# Shaping a minibinder to a metallo-hydrolase strand and its neighboring helices

A tyrosine, able both to pack and to hydrogen-bond, sits at the head of a strand in the target, an M20/M25/M40 family metallo-hydrolase from Bradyrhizobium. The starting 79-residue minibinder pairs with that strand and lays a helix against the helices nearby.

Target sequence: MSSNPFDAAAILDGIRRWVEIESPTERPDQVNKLADLVASGYRELPATVERVAGRDGCGDHLAVRSSWGQEAPGILVLSHLDTVHPMGFIERLPFKIDGDVAFGPGIYDMKGGAYLAYHAFRQICADSARPPLGITQLYVSDEEIGSPTSRALIEAEGRKAKYVLVTEPAR

Starting binder: MRDFDDDDDSEPLIEIYRKNGKVVLRMQAKNGFFVEIFVLLNSPDSEDVIPILKGFVAAFKKIFPDAEEVIRDDDDDDQ

Co-folded model of the target and the binder:
Amino acid sequence: MSSNPFDAAAILDGIRRWVEIESPTERPDQVNKLADLVASGYRELPATVERVAGRDGCGDHLAVRSSWGQEAPGILVLSHLDTVHPMGFIERLPFKIDGDVAFGPGIYDMKGGAYLAYHAFRQICADSARPPLGITQLYVSDEEIGSPTSRALIEAEGRKAKYVLVTEPAR
Amino acid sequence: MRDFDDDDDSEPLIEIYRKNGKVVLRMQAKNGFFVEIFVLLNSPDSEDVIPILKGFVAAFKKIFPDAEEVIRDDDDDDQ
């Protein structure tokens, strides 16, 4: 029985599904397909999903807000959905786990980390007590080109936050 | 993918330290699956973020159960 969403197989399957939807910044249709999948992961959680429509050739942005703690400054988690890899690159670098290594386009920058942000939120929601601070998770779709359509959203949410977790790949 | 982070760590690694008053959490797979989280604080009290950081660590350890956890010295950049 493998119904545990927090075991290794479930986590890896979740990452695989996000990686397998290729999401180059210049393909808003593909980024939005990934945004649909990400948003669907929150449907049964105590959270709301605000969808900010893309513009200027960029995909939509998601602002996910916990149902608790939103009346006071809380935790902002920043992630992005877009990648630098062109469509079809997954055929050259398919998703694969081999011991201590993982492969797949965008897994490092930053779908692996973005999925862990979602999973950490899901784990908190499964706990019996909510932490006092609210959590807002941004998933932006234009980071790889400097966030021209998401910058105002990021700055507005950052001004409201007590803590900002920037989930970036290291150098 | 030609530009993997290949600093040649032979084991998955989780590092926690402070840099200039900010908590940093780094999580690295053997071949790069690397997340670095900077906790940008509007307050010096970091205990509020521990539950969500634990969620990141727990998920990473499910993927890489052999990950070595290191709490290292503060890496302050005093200009």
């Amino acid at each position: 029985m493998s119904s545990n969403p927090f075991d290794a197989a479930a986590i890896l399957d979740g990452i695989r599904r996000w990686v397998e939807i290729e999401s180059p910044t210049e393909r808003p249709d593909q980024v939005n397909k990934l945004a649909d999948l990400v948003a669907s992961g929150y449907r049964e959680l105590p959270a709301t999903v605000e969808r900010v429509a893309g513009r200027d050739g960029c995909g939509d942005h998601l602002a996910v807000r916990s149902s608790w703690g939103q009346e006071a400054p809380g935790i902002l988690v920043l992630s992005h959905l877009d990648t630098v890899h062109p469509m079809g690159f997954i055929e050259r670098l398919p998703f694969k786990i081999d011991g201590d290594v993982a492969f797949g386009p965008g897994i490092y920058d930053m779908k692996g980390g973005a999925y862990l942000a979602y999973h950490a939120f899901r784990q908190i929601c499964a706990d019996s007590a909510r932490p006092p601070l609210g959590i807002t998770q941004l998933y932006v779709s234009d980071e790889e080109i400097g966030s021209p359509t998401s910058r105002a959203l990021i700055e507005a949410e950052g001004r409201k936050a007590k803590y900002v977790l920037v989930t970036e790949p290291a150098r | 993918m030609r530009d993997f982070d290949d600093d040649d760590d032979s084991e998955p690694l989780i590092e926690i330290y402070r840099k200039n008053g900010k908590v940093v959490l780094r999580m690295q797979a053997k071949n790069g699956f690397f997340v670095e989280i900077f906790v940008l604080l509007n307050s010096p009290d970091s205990e509020d973020v521990i539950p969500i950081l634990k969620g990141f660590v727990a998920a990473f350890k499910k993927i890489f159960p052999d990950a070595e956890e290191v709490i290292r010295d503060d890496d302050d950049d005093d200009q």

All structures and outcomes here are computational predictions, untested by experiment. Each candidate edits the best binder so far, called the parent.

## The binder helix and its approach

The first candidate, F60->E with K62->N, is predicted to associate far less readily than the parent, and yields no reliable bound structure. Binder F60 originally rests on target L116, and K62 on target A8 and I11. A carboxylate probably suits this nonpolar patch poorly, though neither edit is tested alone.

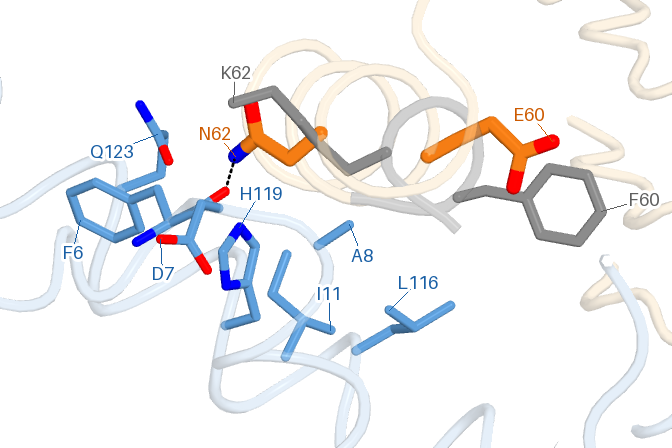
F60->E and K62->N near target A8, I11 and L116, with old side chains gray, new ones orange and target residues blue. Each close-up shows one of several predicted models, with close polar atoms joined by dashes; some don't hold up in repeat predictions, and the text doesn't count them.

With L41->G and S46->P, predicted engagement intensifies, and this candidate becomes the parent. Glycine gives up leucine's packing on target Y163, while binder P44 settles there instead. P46 makes no lasting contact, so the pair may work by reshaping the turn into the helix.

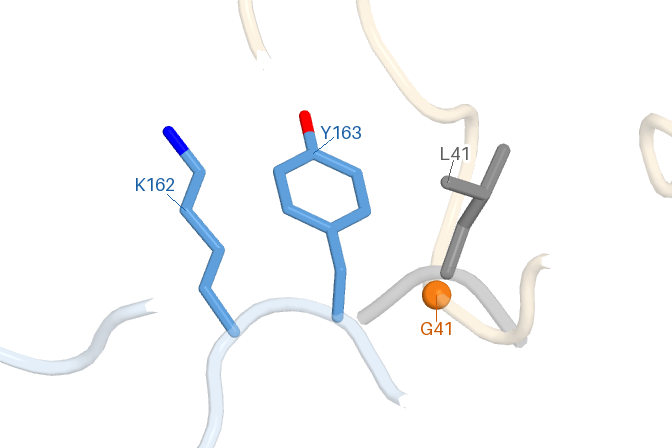
L41->G beside target K162 and Y163.

The computed effect of P51->R and A59->G on binding is neutral, so the parent stays. Arginine keeps proline's contact with target P131 and adds a salt bridge to target D127, while glycine loosens contact with target H119. Binder D48 loses its bonds to target K162 and Y163, perhaps offsetting the gain.

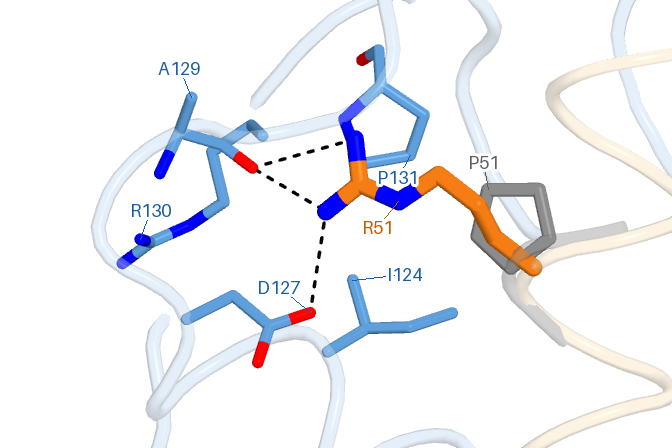
P51->R among target D127, A129 and P131.

## The central strand and flanking contacts

The F33->V, F34->I candidate is modelled to associate more readily and becomes the parent. Valine abandons the ring's contacts with target I15, G112 and L116, while isoleucine holds target Y108 and adds G112. Binder F60 now packs on target L116, suggesting that less bulk here lets the helix seat better.

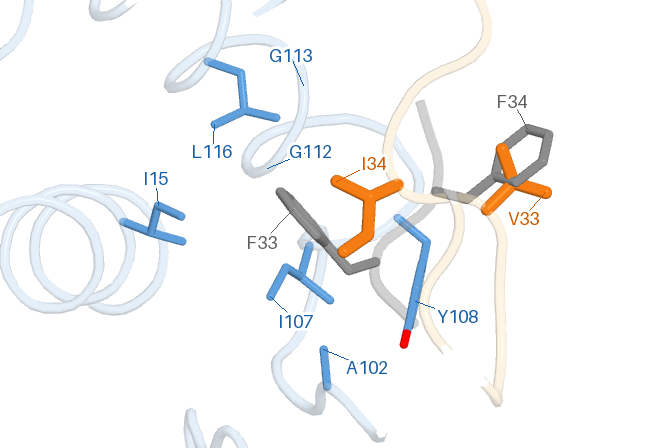
F33->V and F34->I near target I15, Y108, G112 and L116.

With I34->V, F38->W, K62->Y and F64->I, predicted engagement fades sharply. The shorter valine loses target Y108 and G112, tryptophan loses target P169, and I64 loses target I97; tyrosine keeps lysine's partners. Binder K30 and N31 also lose hydrogen bonds to the target backbone, so the damage looks distributed.

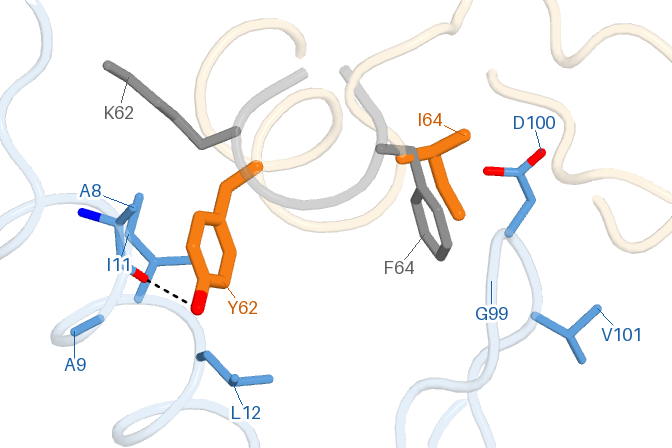
K62->Y and F64->I near target A8, I11 and D100.

The computed effect of K30->R and I52->K is a large reduction in binding, with no dependable placement of the binder. K30 pairs with target D100 through its backbone, which arginine could also do. Replacing I52, nestled against target I124 and I135, with a charge is the likelier cause.

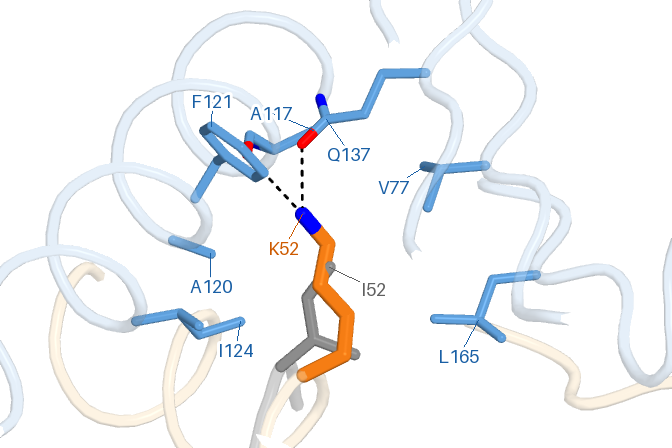
I52->K among target V77, A120, I124 and L165.

The I34->F, I63->V candidate is predicted to associate about as readily as the parent, which stays. Phenylalanine keeps target Y108 and G112 and adds I15, I107 and L116, while valine loses target I11. The changes may cancel, or the extra packing may be worth little.

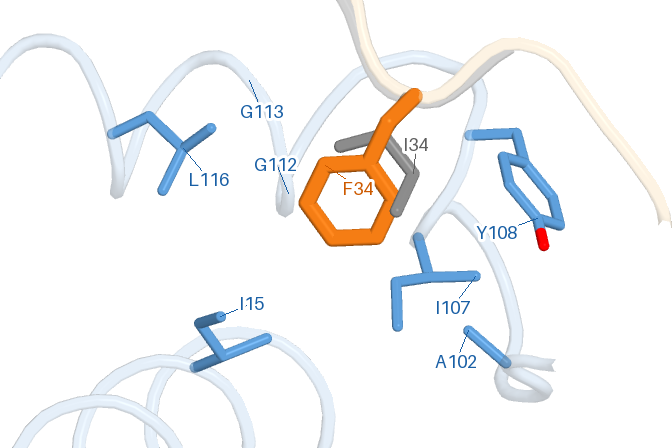
I34->F near target I15, I107, Y108 and L116.

With E36->D, F38->I, A59->L and K62->Q, modelled engagement drops steeply. D36 gains a backbone bond to target E168, I38 trades target P169 for E168, L59 spreads onto target I11 and L116, and Q62 trades target A8 for F6. Binder K30 and N31 again lose hydrogen bonds, perhaps because leucine's bulk shifts the binder.

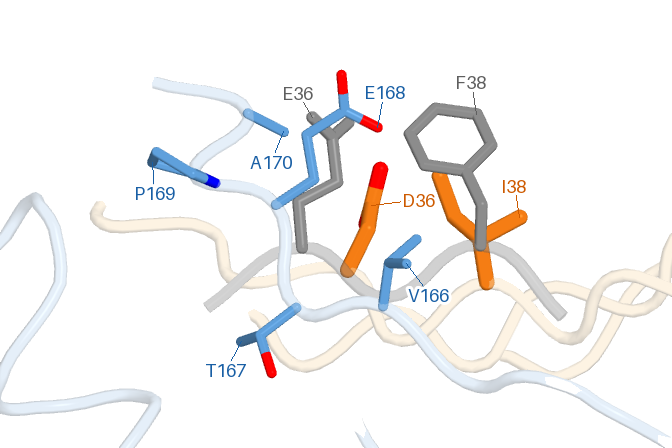
E36->D and F38->I along target V166 through A170.

For V33->I and I37->Y, the predicted effect is a large reduction in binding. I33 adds packing on target Y108 and A170. Tyrosine leaves isoleucine's partner, target L165, for T167 and the G113 backbone. Binder V49 and F60 lose their packing, as though the ring wedges the helix away.

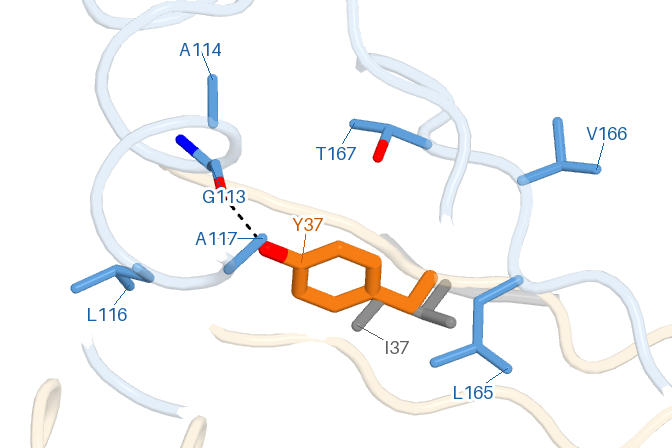
I37->Y between target G113, L165 and T167.

## The helix face and strand edge

The L40->D, F56->V candidate is computed to associate less readily. Aspartate keeps the backbone pairing with target V164 but loses leucine's packing on V166. Valine reaches only target L116, where phenylalanine also covers A117 and A120. Both edits remove nonpolar contact, a plausible cost.

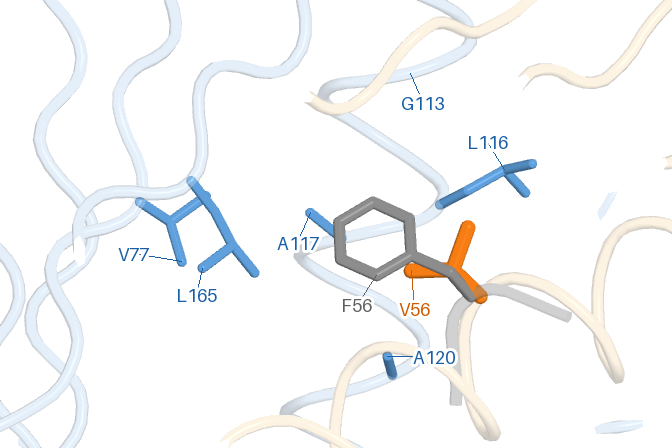
F56->V facing target L116, A117 and A120.

With D45->G, L53->I, F56->M and A59->Q, predicted engagement falls greatly. G45 and I53 lose faint contacts with target Y163 and L165, respectively, and methionine misses target A120. Glutamine hydrogen-bonds to target H119, yet binder I52 and I63 each lose packing, again suggesting that bulk at 59 disturbs the helix.

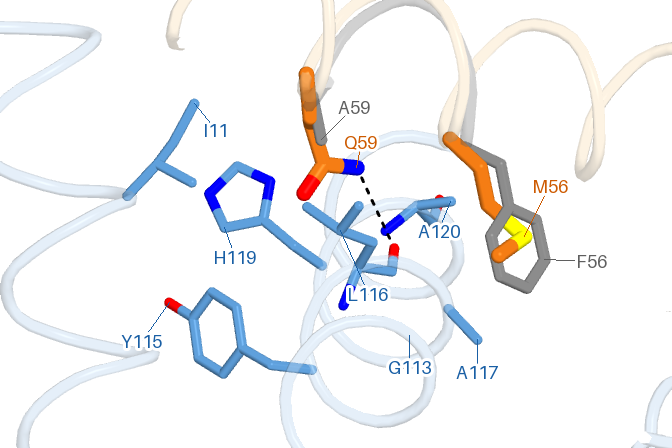
F56->M and A59->Q near target L116, A120 and H119.

The modelled effect of E36->Q, A58->S, A59->G and E68->K is an improvement in binding, and all four carry forward. Glutamine removes a negative charge beside target E168 and pairs with its backbone. S58, replacing an idle alanine, hydrogen-bonds to target H119, as does the G59 backbone. Position 68 stays clear of the target. No single edit can be credited.

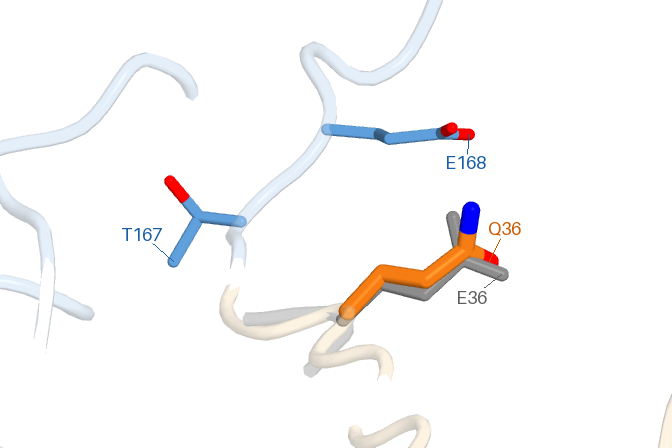
E36->Q beside target T167 and E168.

The A29->L, F38->D candidate is predicted to associate about as readily as the parent and is not kept. Leucine firms up alanine's glancing contacts with target D100, A102 and Y108. Aspartate preserves backbone pairing with target V166 but puts like charge beside E168, possibly cancelling a gain.

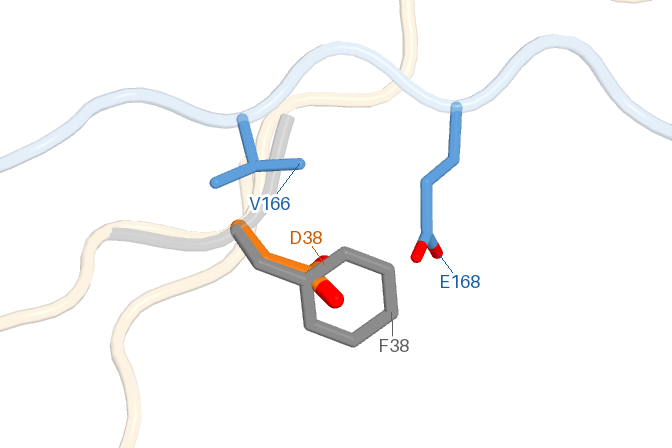
F38->D beside target V166 and E168.

With G55->L and I63->V, computed engagement fades. Leucine packs on target A120, Q123 and I124, which glycine scarcely reaches, but binder S58 loses its bond to target H119. Valine loses target I11 and I15. Since I63->V also appears in a neutral candidate, crowding at 55 is a reasonable suspect.

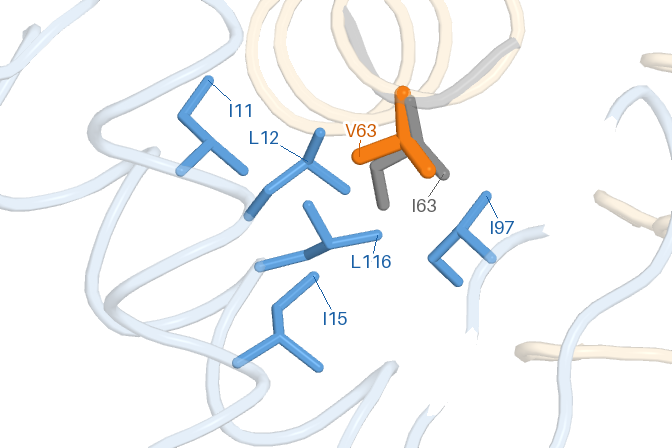
I63->V among target I11, L12, I15 and I97.

## The loop contacts and the start of the helix

The predicted effect of N31->T and L53->K is a reduction in binding. Threonine keeps asparagine's hydrogen bonds to target A102 and Y108 but stops packing on Y108. Lysine loses a faint contact with target L165. These small changes do not clearly explain the outcome.

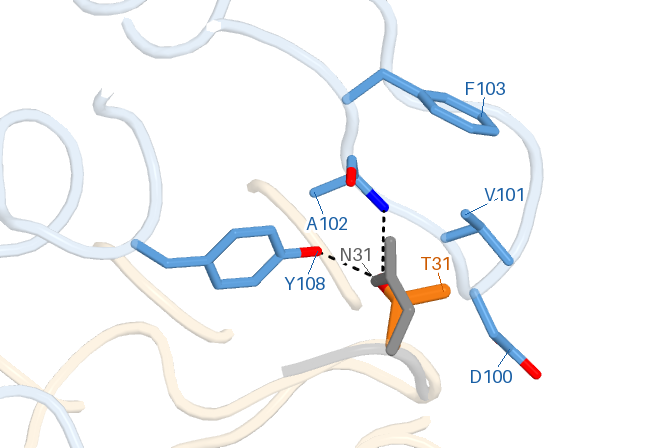
N31->T near target V101, A102 and Y108.

The I52->P, G59->A candidate is modelled to associate less readily. Proline keeps target I124 and trades I135 for I75 and L165, but may distort the helix. Alanine packs on target H119, and the hydrogen bonds to it from binder positions 58 and 59 both disappear.

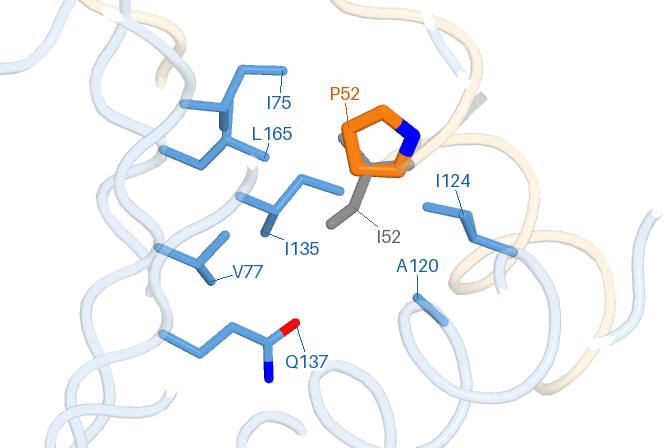
I52->P among target I75, I124, I135 and L165.

With A29->Y, L40->V, D45->E and P51->M, predicted engagement weakens greatly. Tyrosine gains packing around target D100 and Y108. However, V40 loses target V166, E45 loses the bond to target Y163, and M51 trades target I124 for R130. Binder D48's salt bridge to target K162 also breaks, suggesting that the start of the helix comes loose.

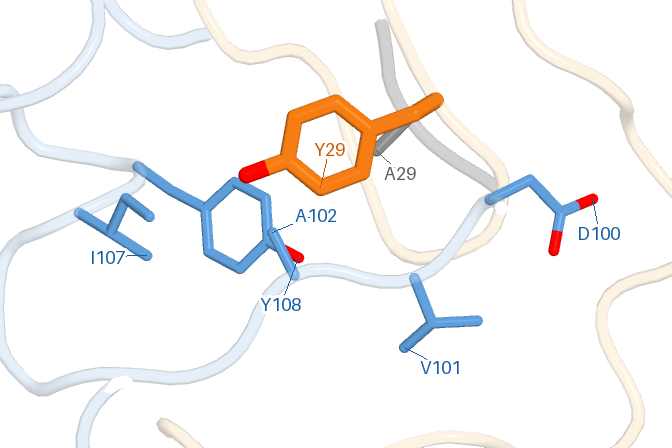
A29->Y near target D100, V101, A102 and Y108.

## The whole interface

The best design carries F33->V, F34->I, E36->Q, L41->G, S46->P, A58->S, A59->G and E68->K. Its predicted binding is far better than the starting binder's, and its interface is modelled with confidence.

Final binder: MRDFDDDDDSEPLIEIYRKNGKVVLRMQAKNGVIVQIFVLGNSPDPEDVIPILKGFVSGFKKIFPDAKEVIRDDDDDDQ

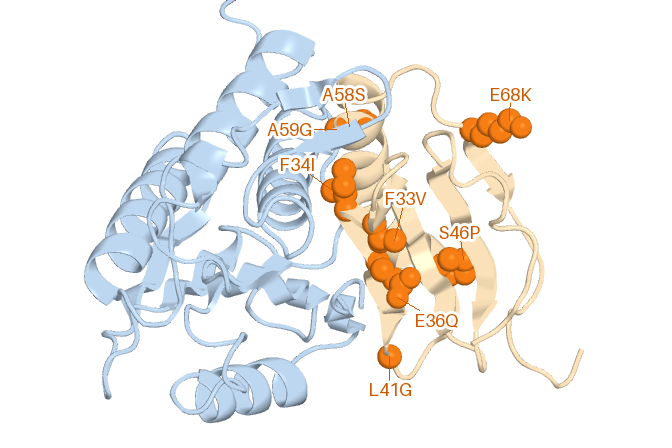
The final complex, with the target pale blue, the binder pale orange and side chains that differ from the start as orange spheres.

The predictions favor a binder strand whose positions 36, 38 and 40 pair with the backbone of target E168, V166 and V164. They favor neutral glutamine at 36, isoleucine at 37 against target L165, and leucine at 40. Compact valine suits 33, with isoleucine or phenylalanine at 34 reaching target Y108. Binder K30 and N31 hold the backbone of target D100 and A102, while D45 and D48 secure the region around target K162 and Y163.

Along the helix, the predictions favor nonpolar I52, F56, F60 and I63 against target I124, A120, L116 and I11, with glycine at 55 and 59 and serine at 58 facing target H119. Because the edits come in groups, the cautions are inferences: avoid charge at 52 or 60, a smaller side chain at 56, and bulk at 37, 55 or 59. Added contacts tend not to pay when the established hydrogen bonds or helix packing give way.